Researcher: An aspartate sits among exposed leucines on a helix of our target, a STAS domain-containing protein from Actinoplanes. The binder is a nanobody.

Target: MDQEHFTISSQPCRLNPDGIRECLILLTGEVDLAARDELRDTLLAVIDRERPDQLVVDLAEVTFLDSEAIGALLDGYLATLITRTVFQLTNANTMIRRVLQILDLQELLCPGS

Starting nanobody: QVKLEESGGGLVQAGGSLRLSCAASERTIIKYFLAWFRQAPGAEREFVAVINGFTGTTYYADSVKGRFTISRDNAKVTVYLQMNNLKREDTAVYFCAVFKVRNPPSLFSDFAYWGQGTQVTVSS

Folding the sequences together gives this model.
């Protein structure tokens, strides 16, 4: 069996009922160095092309997230800071939440105001 | 607390170059974003450049792309801003800053540490 250790899937962006444009990116599997460049490039492309009010990265199917992948997420966050896009991670499992807490990145798990 | 000290400002003619330095008091800033901002008289503070402390990836305001370069020296906890081809509109007080991730994103978050600023004046 060949292994694809991760997937990165961007969904069409939606205009929510409150007038907020929201884009969703789904991640699955082991998100590490092998995923880093594709993850960074996907985040940056969505932010630049769609200019959303909110970008959500769904971690429900992520089993592993290392420092290389976190770096790519932070490159996305940095781009959203410039565009004033709310950047949110959702559905992180306990291990991933703990890693983010240790790195002092728990704010990424919080909903925007 | 992180203390930041800018240096390298001064008077320069249009088309000239300056290199700003920002020395930090703590090595822990490598897990933060490191940035330069500027404020012209009577204007709001504006973003100039930022470097991701984890990856070294850089971003620039459109007005300075291709002319300014942000970098850092991990061994010395110093952030630099190389400014080339300076224009009169670059005249401002330049501030360095470090900040943590916040949501909603804000370049002026409660946990940001700011330097005192260094004046850059570009004459014709």
């Amino acid at each position: 069996m060949d292994q694809e250790h991760f997937t990165i899937s961007s969904q069409p962006c939606r205009l929510n009922p409150d007038g907020i444009r929201e884009c969703l990116i789904l991640l699955t599997g082991e998100v590490d160095l092998a995923a880093r460049d594709e993850l960074r490039d996907t985040l940056l492309a969505v932010i630049d092309r769609e200019r959303p009010d909110q970008l959500v990265v769904d971690l429900a199917e992520v089993t592993f997230l290392d420092s290389e992948a976190i770096g790519a997420l932070l490159d996305g966050y940095l781009a959203t800071l410039i565009t004033r896009t709310v950047f949110q991670l959702t559905n992180a499992n306990t291990m991933i939440r703990r890693v983010l807490q240790i790195l002092d990145l728990q704010e990424l798990l919080c909903p925007g105001s | 607390q992180v203390k930041l000290e800018e240096s390298g400002g001064g008077l320069v003619q249009a088309g000239g170059s300056l290199r700003l330095s920002c020395a930090a008091s703590e090595r822990t800033i490598i897990k933060y974003f490191l940035a330069w901002f500027r404020q012209a008289p009577g204007a709001e503070r504006e973003f100039v450049a930022v470097i991701n402390g984890f990856t070294g990836t850089t971003y620039y305001a459109d007005s300075v792309k291709g002319r300014f370069t942000i970098s850092r020296d991990n061994a010395k906890v110093t952030v630099y801003l190389q400014m080339n081809n300076l224009k009169r509109e670059d005249t401002a007080v330049y501030f360095c800053a470090v900040f943590k991730v916040r949501n909603p994103p804000s370049l002026f978050s409660d946990f940001a540490y700011w330097g005192q600023g260094t004046q850059v004046t570009v004459s014709s």

How do they meet?

Modeller: Numbering sequentially along each chain, with no antibody scheme, that aspartate is Asp75. The nanobody's CDR2 loop hydrogen-bonds to it, while CDR1 and CDR3 cover the target's Leu74, Tyr77, Leu78 and Leu81. All structures and outcomes here are computed predictions, not measurements.

Researcher: The binder's Arg102 makes a backbone hydrogen bond to target Tyr77, and Pro105 rests on target Tyr77, Leu81 and Thr85. With R102G+P105R, is binding tightened or loosened?

Modeller: Greatly tightened, the prediction suggests, making this the current lead. Gly102 keeps the bond, Arg105 only grazes the proline's partners, and binder Phe33 gains target Leu81. A more flexible loop may settle better, though neither mutation can be credited alone.

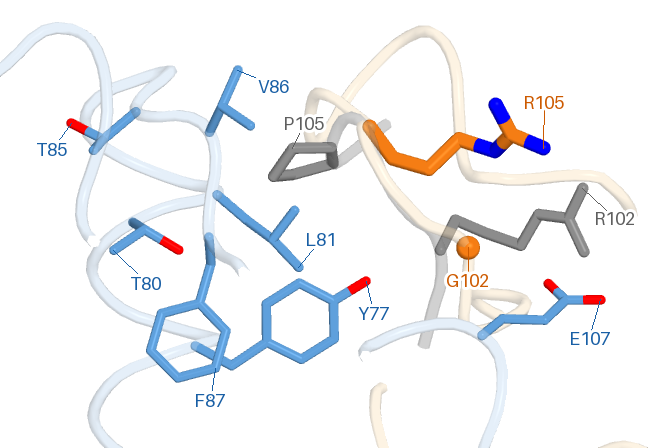
R102G+P105R, with old side chains gray, new ones orange, and target residues, including Tyr77, Leu81 and Thr85, blue. Only one of the repeated predictions is pictured each time, with dashes for its possible hydrogen bonds; only those that persist from model to model count as bonds in the text.

Researcher: Binder Phe99 lies against target Tyr77 and Leu81, while Lys100 has no steady partner. F99Q+K100R: keep or toss?

Modeller: Toss; predicted binding worsens. Arg100 forms a salt bridge with target Asp104, but Gln99 hardly reaches the ring's partners. The charge pair probably cannot repay the lost packing.

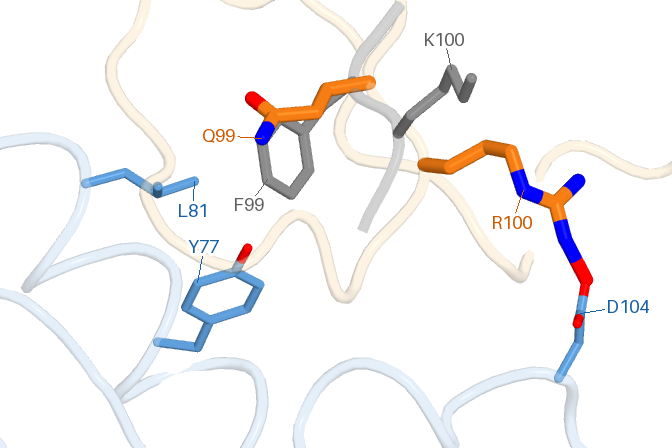
F99Q+K100R beside target Tyr77, Leu81 and Asp104.

Researcher: Binder Phe33 covers target Leu74, Tyr77, Leu78 and Leu81, and Phe108 meets target Arg84. Is binding preserved, improved or reduced following F33Y+F108I?

Modeller: Sharply reduced in the prediction, with no reliable placement of the nanobody. Burying a hydroxyl among leucines may be costly, but the two effects cannot be separated.

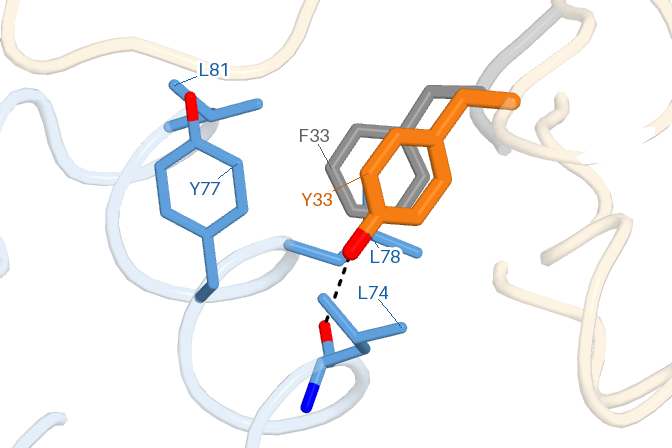
F33Y beside target Leu74, Tyr77, Leu78 and Leu81.

Researcher: Binder Tyr59 touches target Leu78, Ala79 and Ile82, and Val101 touches target Leu105 and Leu108. Is Y59R+V101P an improvement?

Modeller: No, a large predicted regression, leaving the binding mode uncertain. Arginine brings charge to a greasy patch, and proline may distort CDR3.

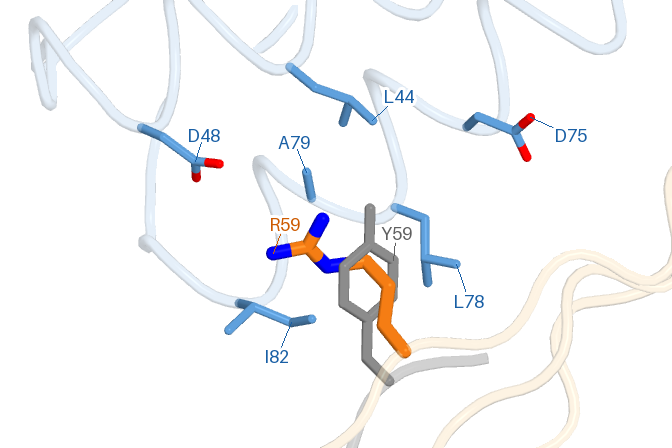
Y59R near target Leu78, Ala79 and Ile82.

Researcher: Binder Thr57 hydrogen-bonds to target Asp75, while Asn103 brushes target Phe87, Gln88 and Glu107. Is the effect of T57E+N103S on affinity positive, negative or null?

Modeller: Strongly negative, as computed. Glu57 pairs with target Arg40 but sits close to Asp75, and Ser103 skims target Tyr77. Repulsion between the carboxylates plausibly outweighs the new salt bridge.

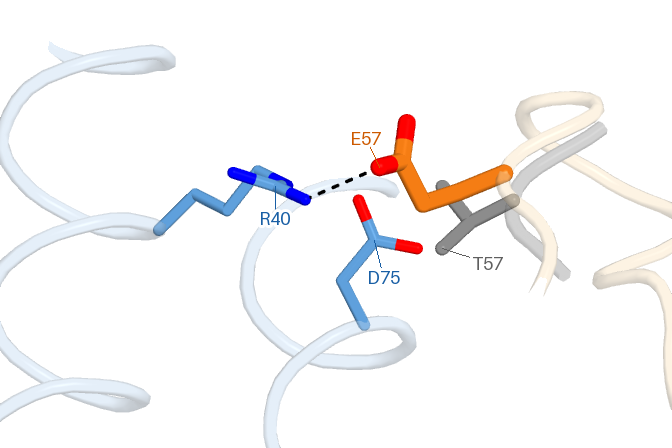
T57E with target Arg40 and Asp75.

Researcher: F33Y+G102R+N103E+L107M changes the binder's ring among the leucines, the glycine bonded to target Tyr77, the lightly engaged asparagine, and a leucine on target Leu81 and Ile82. Does binding tighten or loosen?

Modeller: It is predicted to loosen greatly, and no trustworthy complex emerges. Both designs containing F33Y fare alike, which casts suspicion on the hydroxyl without isolating it.

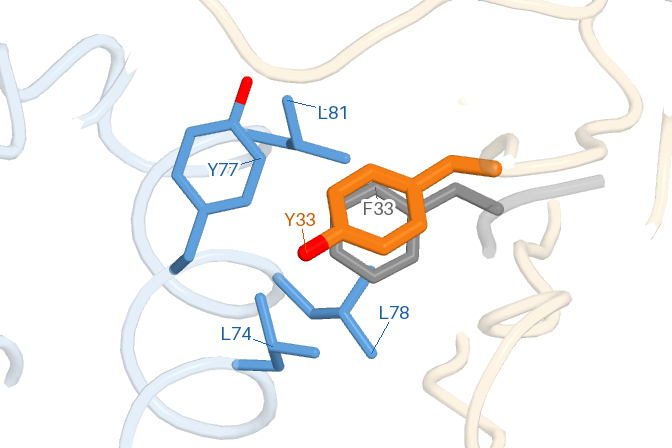
F33Y among target Leu74, Tyr77, Leu78 and Leu81.

Researcher: Binder Tyr32 contacts target Leu74 and Leu105 and hydrogen-bonds to the target's Leu103 backbone. Y32K+V101S+N103S+F108P replaces it, along with Asn103 and the side chains on target Leu108 and Arg84. Keep or toss?

Modeller: Toss; modelled binding is far worse. Lys32 pairs with target Asp104 and Ser101 bonds to target Glu107, while Ser103 and Pro108 find no lasting partner. Polar links seem a poor trade for covering leucines.

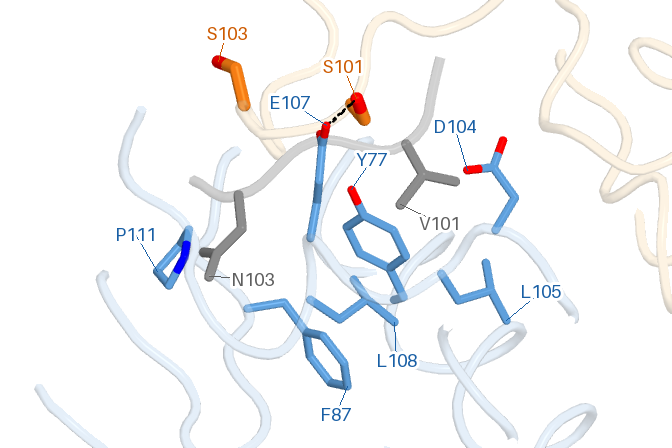
V101S+N103S near target Tyr77, Leu105, Glu107 and Leu108.

Researcher: Binder Phe33, Phe99 and Gly102 all engage target Tyr77, whereas Pro104 holds nothing. Does F33L+F99Y+G102L+P104N preserve, improve or reduce binding?

Modeller: It greatly reduces expected binding. Leu33 loses target Leu74 and Leu81, Tyr99 also loses Leu81, and Leu102 lacks the backbone bond. Asn104 makes only glancing contacts. Thinner coverage of the helix is the likely cost.

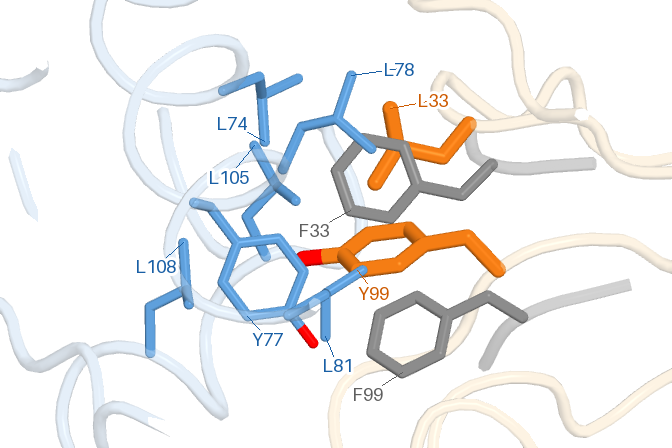
F33L+F99Y with target Leu74, Tyr77, Leu78 and Leu81.

Researcher: Binder Val50 sits on target Leu78, and Phe54 on target Ser67, Ile70, Gly71 and Leu74. V50P+F54L+F99Y+N103H also alters Phe99, on target Tyr77 and Leu81, and the peripheral Asn103. Does it improve binding?

Modeller: No, the prediction is a severe regression with no dependable pose. Proline may disturb the strand leading into CDR2, but there are no contacts to confirm a cause.

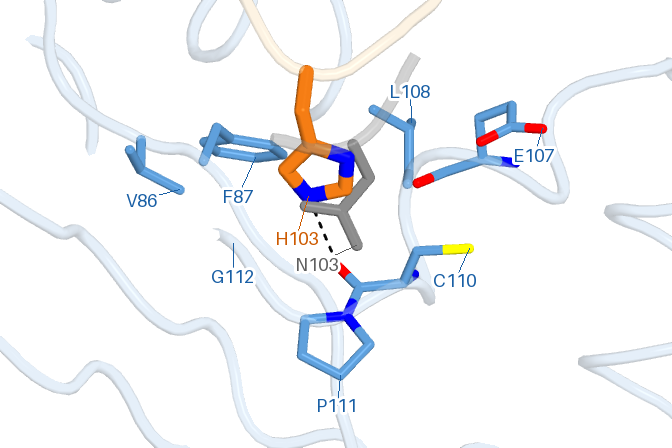
N103H near target Phe87, Glu107 and Cys110.

Researcher: Binder Gly53 and Pro104 lack steady contacts, and Tyr59 lies on target Leu78, Ala79 and Ile82. Is G53W+Y59F+P104G positive, negative or null for affinity?

Modeller: Positive, by prediction, and it becomes the current lead. Phe59 keeps the same partners, Trp53 and Gly104 gain none, and binder Phe54 actually loses packing. The contacts do not explain the gain.

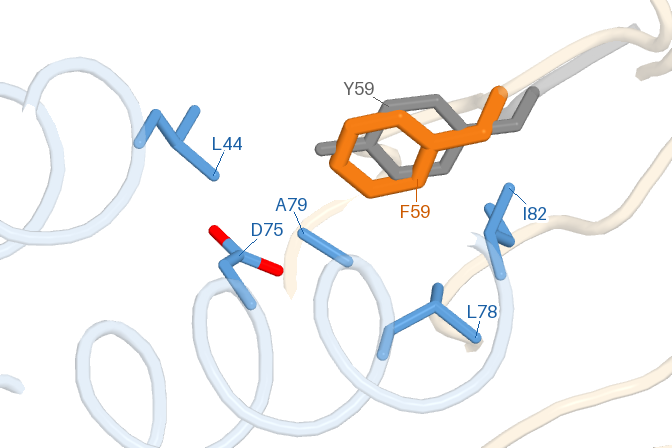
Y59F beside target Leu78, Ala79 and Ile82.

Researcher: Binder Phe33 still covers the leucines and Thr57 bonds to target Asp75. Ile51 and Gly102 just graze target Leu78 and Glu107, respectively. With F33E+I51R+T57F+G102L, is binding tighter or looser?

Modeller: Much looser, as modelled, and the nanobody shifts. Glu33 disengages, Arg51 remains marginal, Phe57 meets target Arg40 and Asp75 without the hydrogen bond, and Leu102 leans on Glu107. Putting charge by the leucines and a ring by the aspartate probably mismatches both surfaces.

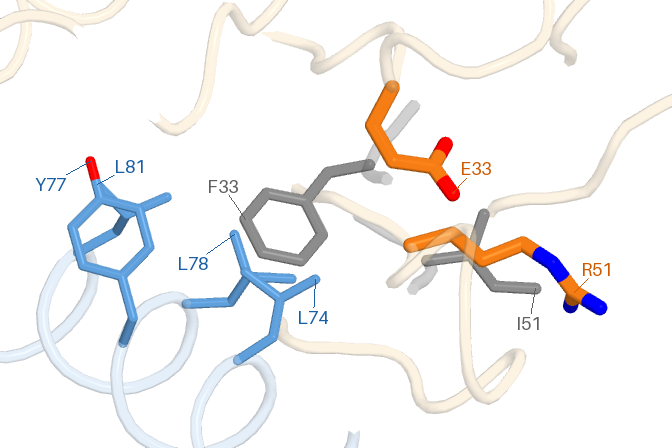
F33E+I51R with target Leu74, Tyr77, Leu78 and Leu81.

Researcher: F33E+V101N replaces that same ring and binder Val101, now against target Glu107. Keep or toss?

Modeller: Toss; computed binding falls steeply, with no convincing docked arrangement. Both mutations remove hydrophobic surface, and a carboxylate facing leucines is likely expensive to bury.

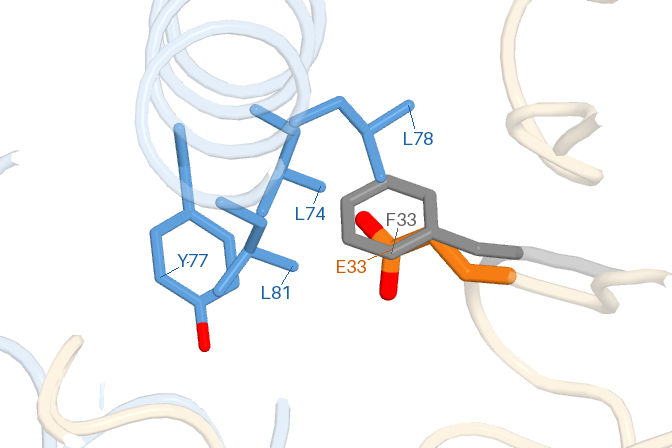
F33E near target Leu74, Tyr77, Leu78 and Leu81.

Researcher: Binder Val50 contacts target Leu78, and Leu107 contacts target Leu81 and Ile82. Gly102 and Asn103 touch little or nothing. Is binding preserved, improved or reduced after V50M+G102E+N103T+L107V?

Modeller: Heavily reduced, according to the prediction, and the pose is unresolved. Methionine might crowd Leu78, or valine fall short of its partners, but neither is isolated.

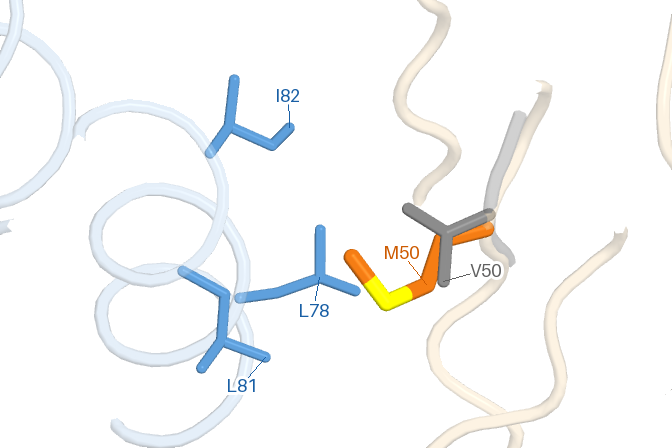
V50M beside target Leu78, Leu81 and Ile82.

Researcher: Binder Asn52 hydrogen-bonds to target Asp75, close to where Val50 meets target Leu78. Does V50L+N52Y represent an improvement?

Modeller: No, a major predicted regression, without a credible placement. Larger side chains may overfill this spot and break the bond to Asp75.

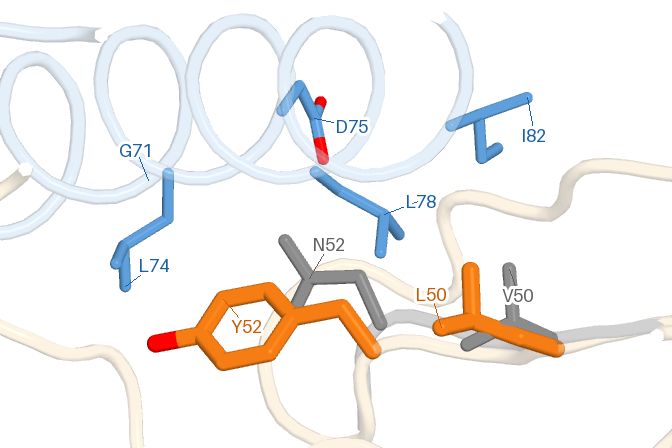
V50L+N52Y laid onto the earlier design's pose, near target Asp75 and Leu78.

Researcher: Neither Ile29 nor Ser106 of the binder touches the target steadily. Is the effect of I29S+S106N positive, negative or null?

Modeller: Positive for predicted affinity, so this is now the current lead. Neither new residue makes a stable contact here, which leaves the gain unexplained.

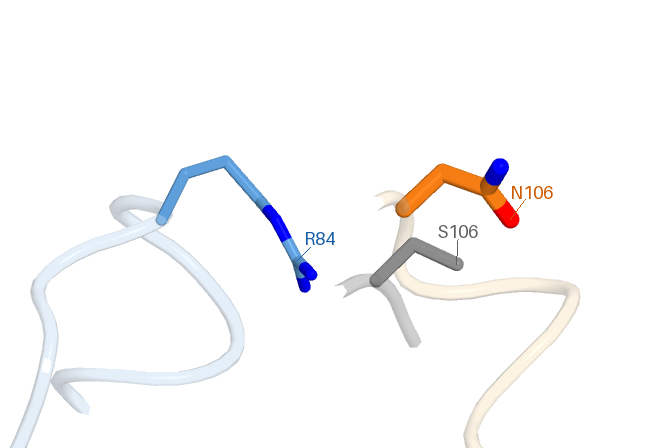
S106N with target Arg84.

Researcher: Binder Phe59 rests on target Leu78, Ala79 and Ile82, and Phe99 on target Tyr77 and Leu81. Does F59Y+F99Q tighten or loosen binding?

Modeller: It loosens it greatly, by the look of the prediction. Tyr59 retains those partners, but Gln99 scarcely reaches Tyr77, and binder Lys31 loses a salt bridge to target Glu107. As with the earlier F99Q design, the missing ring is the likelier cause.

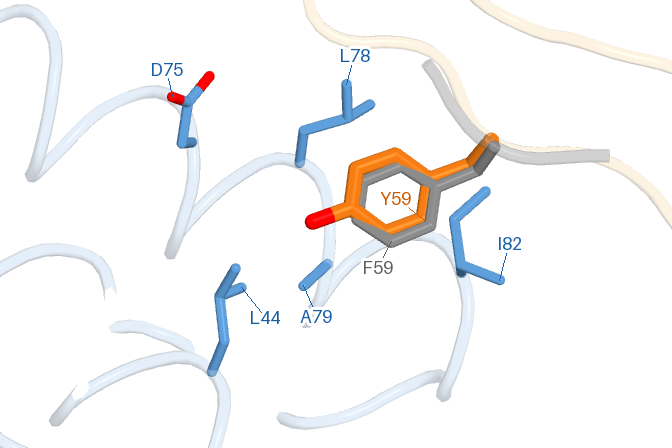
F59Y near target Asp75, Leu78, Ala79 and Ile82.

Researcher: F59Y+N103R+L107I+D110G changes that same Phe59, the unengaged Asn103, Leu107 on target Leu81 and Ile82, and Asp110, which brushes Leu81. Keep or toss?

Modeller: Keep; predicted binding improves, making this the current lead. Tyr59 packs as before, Arg103 skims target Glu107 and Leu109, and Gly110 has no steady partner. Ile107 holds Ile82 and makes a backbone-to-backbone hydrogen bond with Leu81, while binder Val101 regains target Leu105 and Leu108. CDR3 may be better seated through the combined changes.

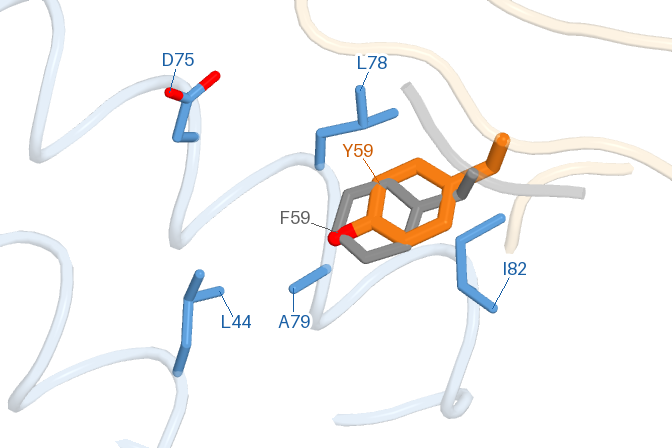
F59Y beside target Leu78, Ala79 and Ile82.

Researcher: Binder Phe54 now touches target Ser67, Gly71 and Leu74, and Arg105 touches target Val86. Tyr59 and Phe99 still lie along the helix. Is binding preserved, improved or reduced following F54M+Y59L+F99L+R105L?

Modeller: Reduced, as computed. Leu59 and Leu105 of the binder keep their predecessors' partners, but Met54 misses Leu74, and Leu99 loses target Tyr77 and Leu81. Aliphatic side chains probably cover less of the helix than those rings.

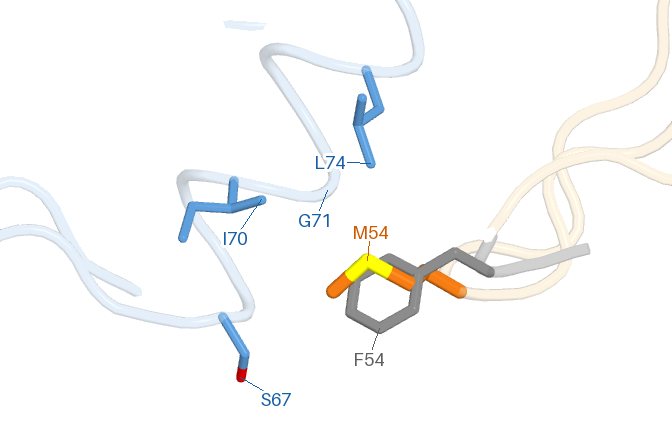
F54M with target Ser67, Ile70, Gly71 and Leu74.

Researcher: Which design comes out best overall?

Modeller: The current lead, carrying I29S+G53W+R102G+N103R+P104G+P105R+S106N+L107I+D110G, with position 59 back to tyrosine. Its interface is confidently modelled, and it is predicted to bind far better than the start.

Final nanobody: QVKLEESGGGLVQAGGSLRLSCAASERTSIKYFLAWFRQAPGAEREFVAVINWFTGTTYYADSVKGRFTISRDNAKVTVYLQMNNLKREDTAVYFCAVFKVGRGRNIFSGFAYWGQGTQVTVSS

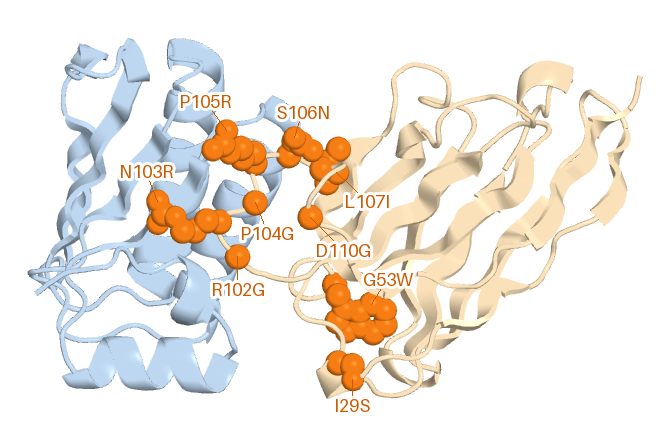
The whole final complex, target pale blue and binder pale orange, with side chains that differ from the start as orange spheres.

Researcher: What does this target want from a binder?

Modeller: The predictions favor broad hydrophobic cover of the target helix from Leu74 to Ile82. On the binder, that means phenylalanines at 33 and 99, tyrosine or phenylalanine at 59, a compact Val50, and leucine or isoleucine at 107. Tyr32 and Val101 extend the cover to target Leu105. Target Asp75 is best served by small, neutral hydrogen-bond donors, here Asn52, Thr55 and Thr57. The favored CDR3 offers its backbone to target Tyr77 at Gly102 and to target Leu81 at Ile107.

The predictions disfavor designs that put charged or polar groups against the leucines, an acid beside Asp75, or extra bulk at binder positions 50 and 52, and new salt bridges do not make up for lost packing. Since the mutations come in groups, these preferences are inferences, but every predicted gain keeps the central aromatic rings and the donors to Asp75 while changing the loops around them.